The target is an OTU domain-containing protein.

Target sequence: MFSFFTRLTRPHQTYPLRINDGGRSAAGFIGGAGDCVVRSIAIATGLPYMQVYEDLRDANAHYAQERDNKLSRMLKQRGSSPRNGNHRNVFHEYILKQGFQWVPTMRVGAGCQVHLRPDELPKGTLIVKVSKHLTTVIDGVLHDTHDPSRRGSRCVYGYYIKNS

Starting minibinder sequence: QEEEENDPFFLDFFEDLAQDIGKLLGIKIELPDDDPDFDDIQKVVESLNLSDKIKEKILKIAQEQAMEDGDSESFDEFKEEIEQ

Structure prediction before any mutation:
Amino acid sequence: MFSFFTRLTRPHQTYPLRINDGGRSAAGFIGGAGDCVVRSIAIATGLPYMQVYEDLRDANAHYAQERDNKLSRMLKQRGSSPRNGNHRNVFHEYILKQGFQWVPTMRVGAGCQVHLRPDELPKGTLIVKVSKHLTTVIDGVLHDTHDPSRRGSRCVYGYYIKNS
Amino acid sequence: QEEEENDPFFLDFFEDLAQDIGKLLGIKIELPDDDPDFDDIQKVVESLNLSDKIKEKILKIAQEQAMEDGDSESFDEFKEEIEQ
């Protein structure tokens, strides 16, 4: 009874994880890093890691020169390297230019509606935003350097999707 | 090219928000150590000895930050209400 019906009534499973650094080590970088924006975009788009890195560096520099706000002043102070961080204002437009569309999953007043698990996200190629992290899901497989899902309980703030 | 230590790439993290709100209200808001997300903030705020109305305002601010609106007008409005 329990073993058979337990499979029928269990919560949905987590994503399988495929270790994927997006080409970081092949580009000559050493060690682990907080490069999740470059990594997740490179994986989702198939673009070379260094191309994404340089494009975001240029976008950070462009944002720093054309804007006068808290982010632009921080980028001027710290430099435009993607390793110094990438604010959503910068990487959002870059991802949209790659043919993705943004789907917000937080509803004002209702909180977290979607979690990082297969039964709550669509199929396709996704760049998923969670707290302090971006990760890529391709057709039900997580591609990252670690499992960011907290066994499927991690709140999704939104995702980028490209139907292909 | 030599590896640099990376900072967190997101501004205005929930830890900073919890500190700002805690200072404003004169309380400590403690979050889990390991990269709290909105569900963590919601659980902590719901456990606080605050009115439901205040909790709702705090959670609205946190939701706007999670959506990365970048401009927290709700926090400024909340601050003005508390400081009156």

All structures and effects described here are computed predictions, judged at the binding interface, and none is measured.

## Mutant 1

The binder receives arginine in place of Glu4, histidine in place of Phe9, glutamate in place of Asp37 and leucine in place of Asp40. Glu4 has no stable partner, while Phe9 rests against target Val37 and Gly85. Both aspartates form salt bridges with target Arg150, and Asp37 also hydrogen-bonds to the backbone of target Cys155.

The combination is predicted to diminish binding sharply. No reliable complex emerges, and although weaker pairing with Arg150 is plausible, no single change can be blamed.

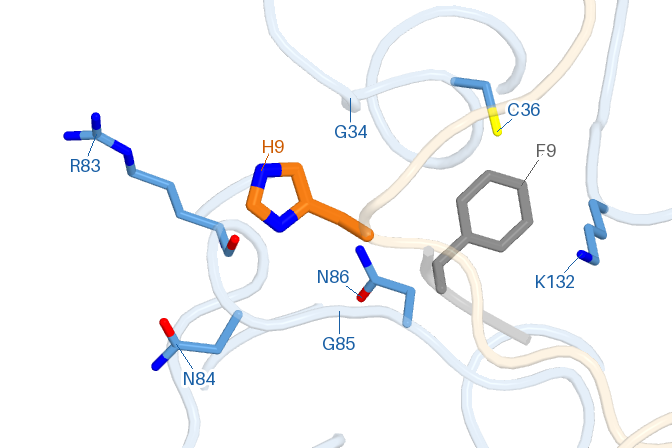
Histidine (orange) in place of binder Phe9 (gray), with target residues in blue, including Gly34, Gly85 and Asn86. Here and below, any dashes link polar atoms that lie close in one sampled model; the text goes by what most predictions agree on, which may be fewer bonds.

## Mutant 2

Leucine is put in place of binder Asp35, a loop residue that hydrogen-bonds to target Ser131, lies against Lys132 and forms a salt bridge with Arg154. Its backbone bonds to target Arg150.

This change is predicted to diminish binding, and the binder can no longer be placed with confidence. Leucine offers neither charge nor a side-chain hydrogen bond, so it probably suits this basic patch poorly.

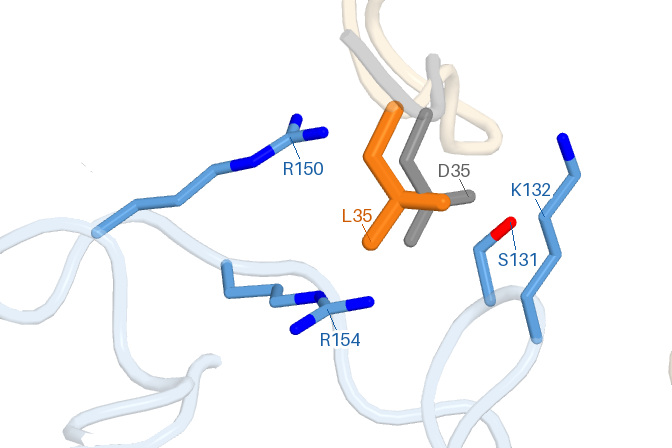
Leucine in place of binder Asp35, with target Ser131, Lys132, Arg150 and Arg154.

## Mutant 3

This binder has arginine in place of Gln1, methionine in place of Phe9, isoleucine in place of Asp35 and serine in place of Ala66. Gln1 makes no lasting contact, Phe9 and Asp35 sit as described above, and Ala66, in the third helix, touches target Tyr157.

Binding is predicted to diminish greatly, with no dependable bound arrangement. Another nonpolar residue at position 35 is a likely contributor, given mutant 2, though the other changes may add to the loss.

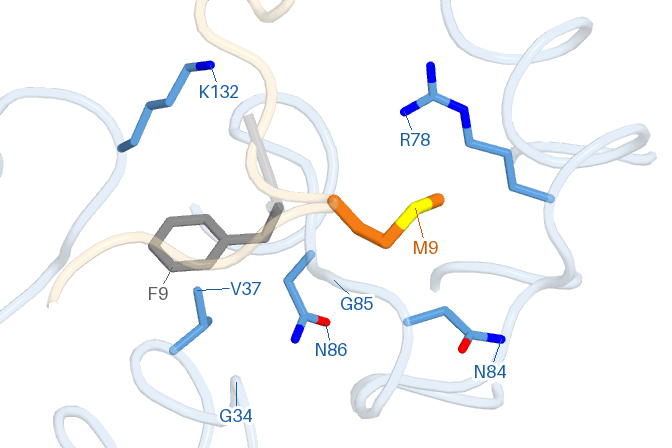
Methionine in place of binder Phe9, with target Val37, Arg78, Gly85 and Asn86.

## Mutant 4

The binder takes serine in place of both Glu2 and Glu3, leucine in place of Asn6 and histidine in place of Asp39. Glu2 has no regular partner, Glu3 forms salt bridges with target Arg24 and Arg83, and Asn6 grazes target Ala33 and Gly34. Asp39, in the second helix, contacts target Cys112 and hydrogen-bonds to His115.

Together these are predicted to diminish binding severely, leaving the binder's position uncertain. Removing acidic groups that have target partners may be responsible, but the effects cannot be separated.

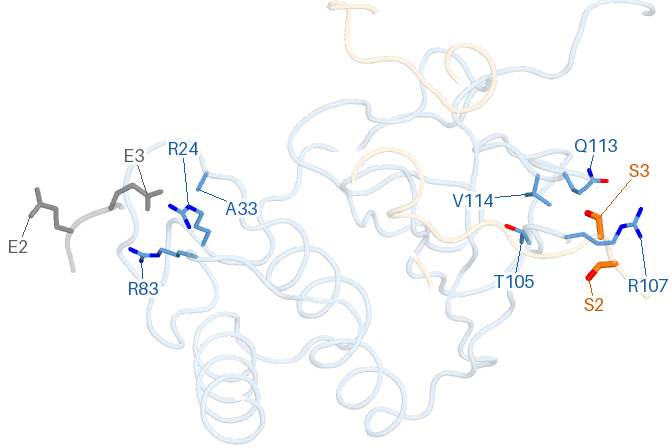
Serine in place of binder Glu2 and Glu3, overlaid on the earlier complex, with target Arg24, Arg83 and Arg107.

## Mutant 5

The binder changes are phenylalanine in place of Glu3, aspartate in place of Phe9, and glutamine in place of both Phe13 and Phe38. Glu3 pairs with target Arg24 and Arg83, Phe9 meets target Val37 and Gly85, and Phe13 lacks a consistent contact. Phe38, in the second helix, lies against target Met106, Gly111 and Tyr157, with a backbone hydrogen bond to Tyr157.

The set is predicted to diminish binding substantially. No trustworthy complex forms, perhaps because polar side chains replace rings that cover nonpolar target surface.

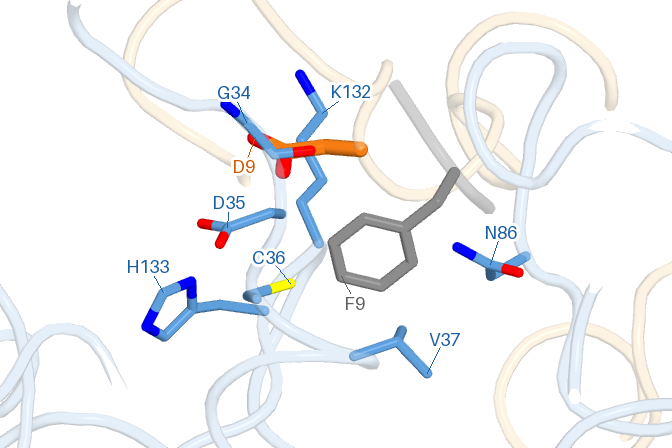
Aspartate in place of binder Phe9, with target Cys36, Val37, Asn86 and His133.

## Mutant 6

Leucine is introduced in place of binder Pro8, which lies in the N-terminal loop and has no persistent contact with the target.

The change is predicted to boost binding, and this mutant becomes the running best. The binder repositions, with Leu8 nestled among target Cys36, Val37, Phe91, Lys132 and His133. Binder Asp12 gains a hydrogen bond to target Ser131 as Asp35 loses one, and binder Asp37 gains a salt bridge with target Arg154. The likely benefit is that leucine fills a partly hydrophobic pocket that proline leaves unused.

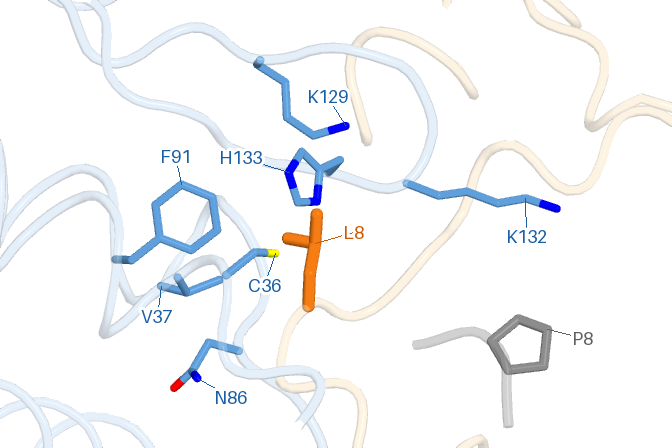
Leucine in place of binder Pro8, with the earlier binder overlaid on the new complex, beside target Cys36, Val37, Phe91 and His133.

## Mutant 7

Leucine goes in place of binder Asp39, which touches target Cys112 and hydrogen-bonds to His115.

A large drop follows: the change is predicted to diminish binding heavily. Leu39 only brushes target Tyr157, and the displaced binder loses the salt bridges from Asp35 to target Lys132 and from Asp37 to target Arg154. The bond to His115, which leucine cannot make, may hold this acidic segment in register.

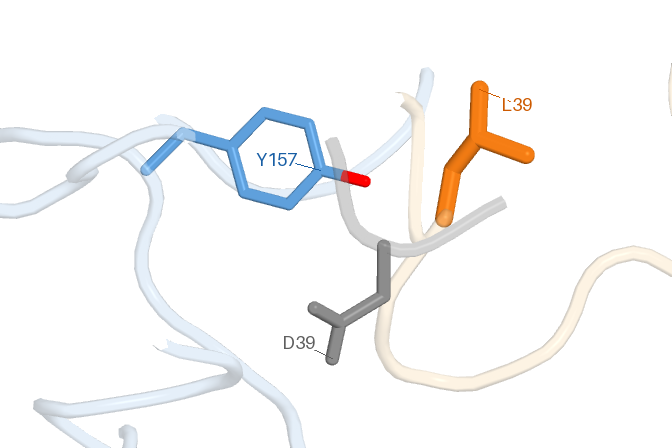
Leucine in place of binder Asp39, with the earlier binder overlaid on the new complex, beside target Tyr157.

## Mutant 8

The binder carries tyrosine in place of Phe38, whose ring lies against target Met106, Gly111 and Tyr157 and whose backbone bonds to Tyr157.

Tyrosine is predicted to boost binding and joins Leu8 in the running best. It keeps the same contacts, and its hydroxyl shows no new hydrogen bond, so local contacts do not explain the gain. An altered fit may contribute, as binder Gln63 leaves target Met106 and Arg107 to touch Gly111 and bond to the Gly109 backbone.

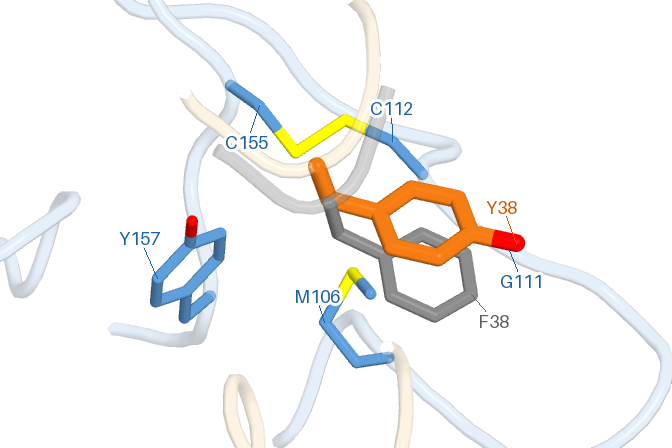
Tyrosine in place of binder Phe38, with target Met106, Gly111 and Tyr157.

## Mutant 9

This binder has isoleucine in place of Asp7, aspartate in place of Glu15, tryptophan in place of Pro36 and glutamine in place of Glu68. Asp7 contacts target Gly34 and Asp35 and hydrogen-bonds to the Cys36 backbone. Glu15 and Glu68 form salt bridges with target Lys132 and Lys129, respectively, and Pro36 skims target Ser131 and Arg154.

The combination is predicted to diminish binding markedly. In the rearranged complex, Ile7 makes only a main-chain bond to target Asn86, and Gln68 has no stable partner. Asp15 retains the bridge to target Lys132, while Trp36 leans on that lysine and bonds through its backbone to target Ser131. Binder Asp35 loses its bridge to target Arg154. This loss and the missing Asp7 carboxylate are plausible causes, though neither is isolated.

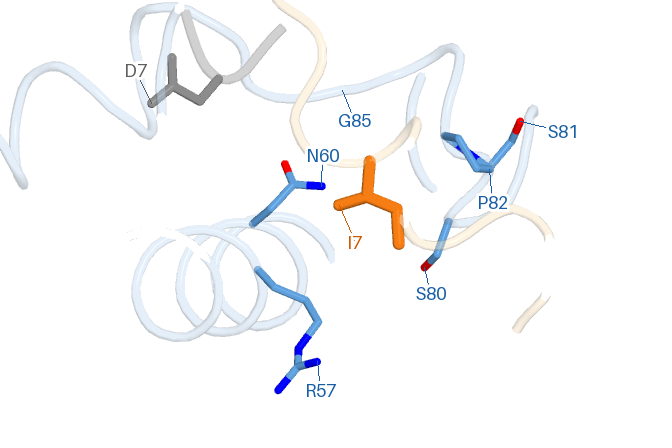
Isoleucine in place of binder Asp7, with the earlier binder overlaid on the new complex, beside target Ser81, Pro82 and Gly85.

## Mutant 10

The binder receives tyrosine in place of both Leu8 and Phe10, phenylalanine in place of Lys60 and arginine in place of Glu68. In the running best, Leu8 touches target Val37 and Phe91, Phe10 touches target Lys132, Lys60 touches target Val108, and Glu68 pairs with target Lys129.

These changes are predicted to boost binding, and all are carried forward. Tyr8 extends its contacts to target Cys36, Lys132, His133 and Leu134, and Tyr10 adds a hydrogen bond to the target Lys132 backbone. Phe60 stays on target Val108, whereas Arg68 only grazes target His87, Arg88 and Lys129. As the binder resettles, its Phe9 gains contacts with target Leu71, Arg78 and Asn86. Fuller packing of the N-terminal loop may explain the gain, but this mutant cannot apportion the credit.

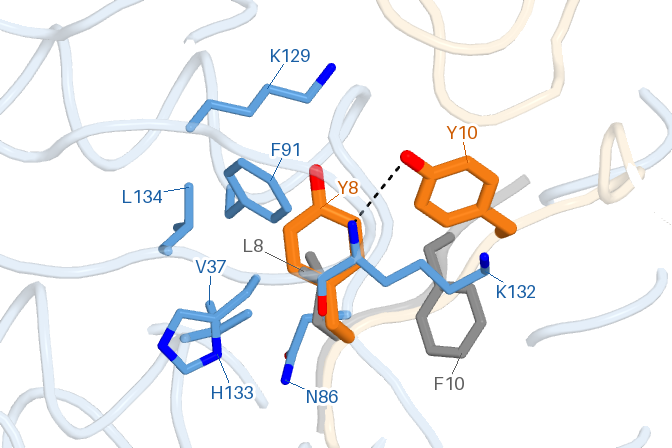
Tyrosine in place of binder Leu8 and Phe10, with target Val37, Phe91, Lys132, His133 and Leu134.

## Mutant 11

The binder takes glycine in place of Asn6, proline in place of Tyr8, lysine in place of Phe60 and glutamate in place of Met67. Asn6 lightly touches target Gly34, Cys36, Gly85 and Lys132. Tyr8 fills the pocket by target Val37 and Phe91, and Phe60 covers target Val108. Met67 contacts target Met106 and bonds through its backbone to Arg88 and Lys129.

Binding is predicted to diminish steeply. Pro8 and Lys60 hold no lasting contacts, Gly6 makes only glancing ones, and Glu67 keeps target Met106 but loses the backbone bonds. The binder moves, and its Asp7 loses bonds to target Gly34 and Val37. Emptying the pocket at position 8 probably contributes, consistent with mutant 6.

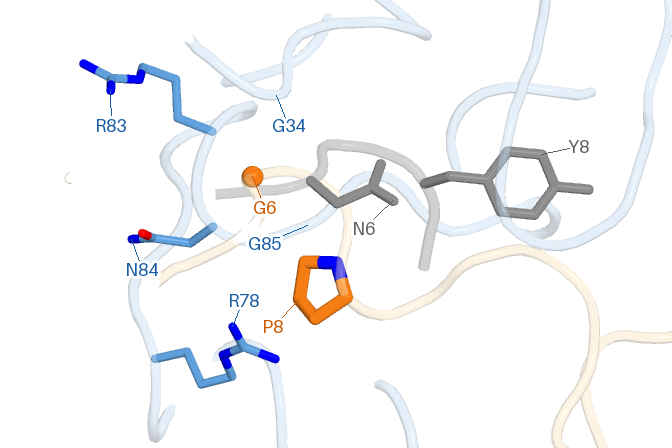
Proline in place of binder Tyr8 and glycine in place of Asn6, with the earlier binder overlaid on the new complex, beside target Gly34, Arg83 and Gly85.

## Mutant 12

Glutamate returns in place of binder Arg68, a third-helix residue in slight contact with target His87, Arg88 and Lys129.

The reversal is predicted to diminish binding strongly, even though Glu68 lies against target Arg88 and Lys129 and forms a salt bridge with the lysine. Elsewhere, binder Leu11 loses target Lys70 and Leu71, and binder Asp12 loses its bridge to target Lys70. Arginine is thus favored in this background, perhaps indirectly, since its own contacts do not explain the preference.

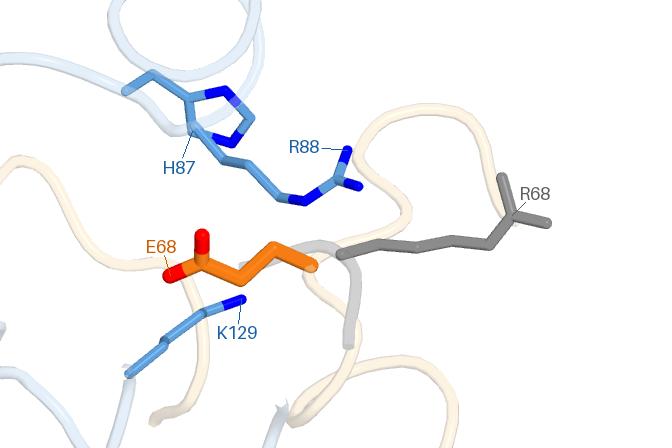
Glutamate in place of binder Arg68, with target His87, Arg88 and Lys129.

## Mutant 13

The binder changes are glutamine in place of Glu2, tryptophan in place of Tyr10, phenylalanine in place of Asp34 and alanine in place of Tyr38. Glu2 brushes target Phe29, Tyr10 bonds to the target Lys132 backbone, and the Asp34 backbone bonds to target Arg150. Tyr38 lies on target Met106, Gly111 and Tyr157.

The set is predicted to diminish binding greatly, and no credible complex results. Losing the ring at position 38 is a plausible cause, as in mutant 5, but both mutants carry other changes.

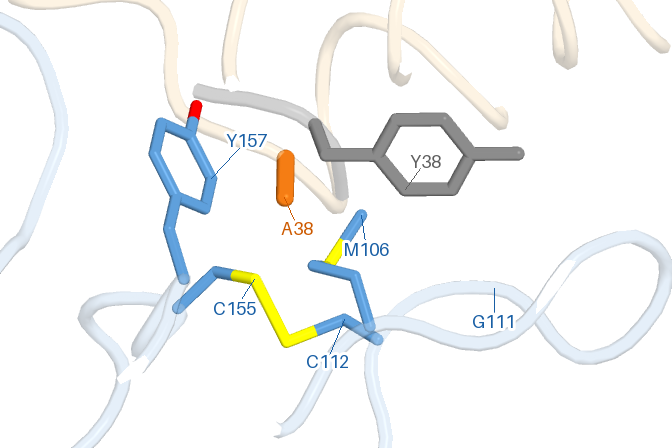
Alanine in place of binder Tyr38, overlaid on the earlier complex, with target Met106, Gly111 and Tyr157.

## Mutant 14

Glutamine is put in place of binder Asp69, a loop residue that forms a salt bridge with target Lys129, touches His87 and Arg88, and bonds through its backbone to His87.

This change is predicted to diminish binding sharply. Gln69 still touches target Arg88 and Lys129, but the bridge and the His87 bond disappear. The binder shifts, and its Asp7 loses contacts with target Gly34, Asp35 and Cys36. A short, charged side chain at position 69 may therefore help seat the N-terminal loop as well.

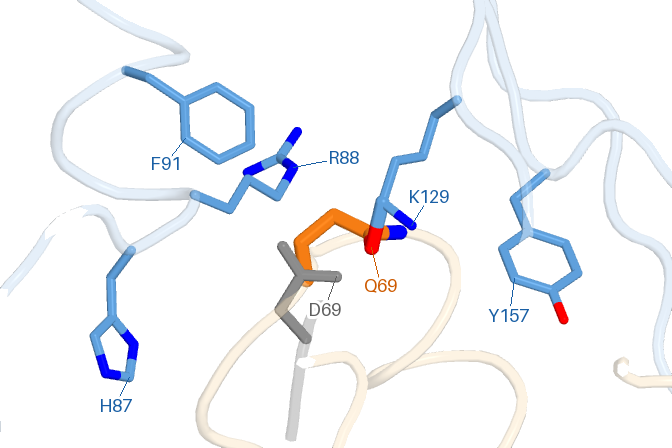
Glutamine in place of binder Asp69, with target His87, Arg88 and Lys129.

## Mutant 15

The binder has serine in place of Asp39, the residue that contacts target Cys112 and hydrogen-bonds to His115.

Serine is predicted to diminish binding by a wide margin. It makes only faint contact with target Cys112, His115 and Cys155. Binder Gln63 gains bonds to the backbone of target Gly109 and Gly111, but binder Asp35 and Met67 lose bonds to target Ser131 and Lys129, respectively. Taken with leucine in mutant 7, this suggests that the site needs the reach and charge of the carboxylate.

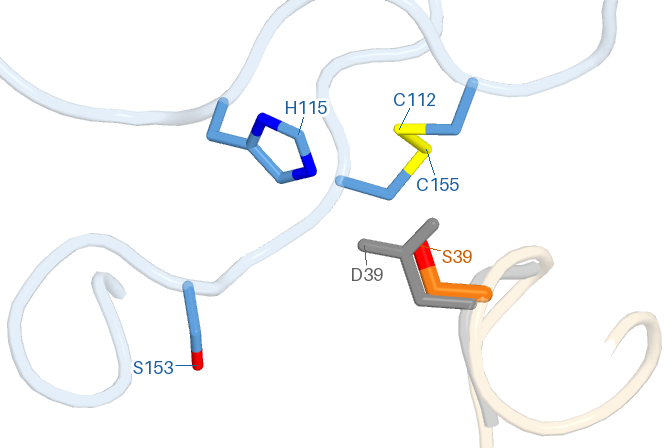
Serine in place of binder Asp39, with target Cys112, His115 and Cys155.

## Mutant 16

Tyrosine is introduced in place of binder Glu15, a first-helix residue that forms a salt bridge with target Lys132.

The change is predicted to diminish binding considerably. Tyr15 finds no stable partner, and binder Leu11 loses target Leu71 and His87. New hydrogen bonds from binder Tyr8 to target Lys129 and from binder Tyr10 to target Lys132 apparently do not make up for these losses. The charge pair probably helps hold the preceding loop in place.

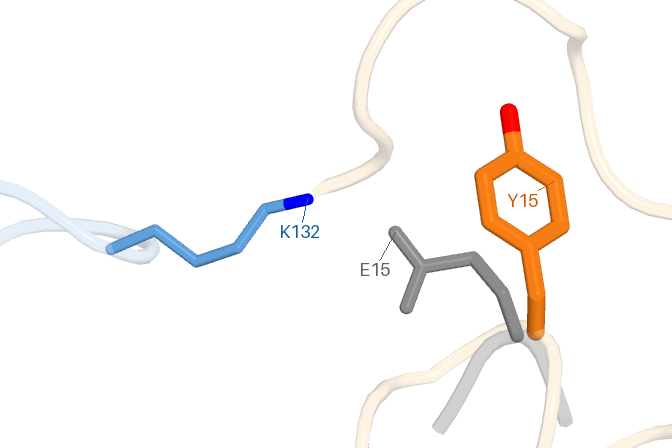
Tyrosine in place of binder Glu15, with target Lys132.

## Final design

Mutant 10 is the overall best and is predicted to bind far better than the starting design, with a confidently modelled interface. It carries Tyr8, Tyr10, Tyr38, Phe60 and Arg68.

Final sequence: QEEEENDYFYLDFFEDLAQDIGKLLGIKIELPDDDPDYDDIQKVVESLNLSDKIKEKILFIAQEQAMRDGDSESFDEFKEEIEQ

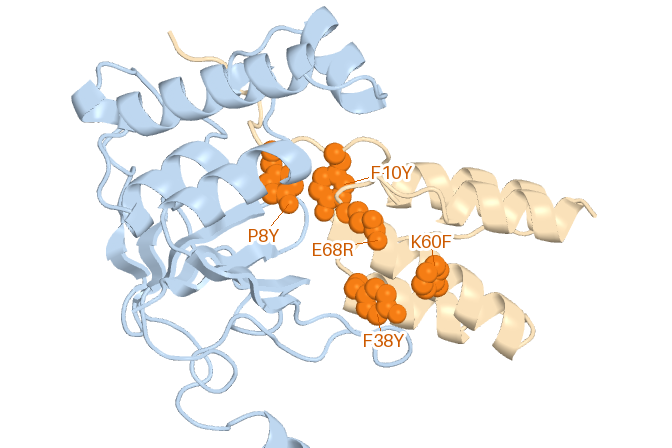
The final complex, with the target in pale blue, the binder in pale orange and side chains that differ from the start as orange spheres.

## What the target favors

The predictions favor a large hydrophobic or aromatic side chain at binder position 8, filling the pocket around target Val37, Phe91 and His133. They also favor an aromatic ring at position 38, with tyrosine preferred to phenylalanine, against target Met106 and Tyr157. Binder Phe9 and Leu11 cover the surface around target Leu71 and Met74, Tyr10 meets target Lys132, and Phe60 meets target Val108, although none is tested alone.

Acidic binder residues supply the polar anchors. Single changes support Glu15 with target Lys132, Asp35 with target Ser131, Lys132 and Arg154, Asp39 with target His115, and Asp69 with target Lys129. Less direct evidence supports binder Asp7 against the target backbone from Cys36 to Val38, and binder Asp37 and Asp40 beside target Arg154 and Arg150.

The predictions disfavor neutral replacements for these anchors, proline at position 8 and, more tentatively, loss of the rings at positions 9 and 38. Added negative charge is not always helpful: at position 68, arginine is favored over glutamate even though glutamate forms a salt bridge.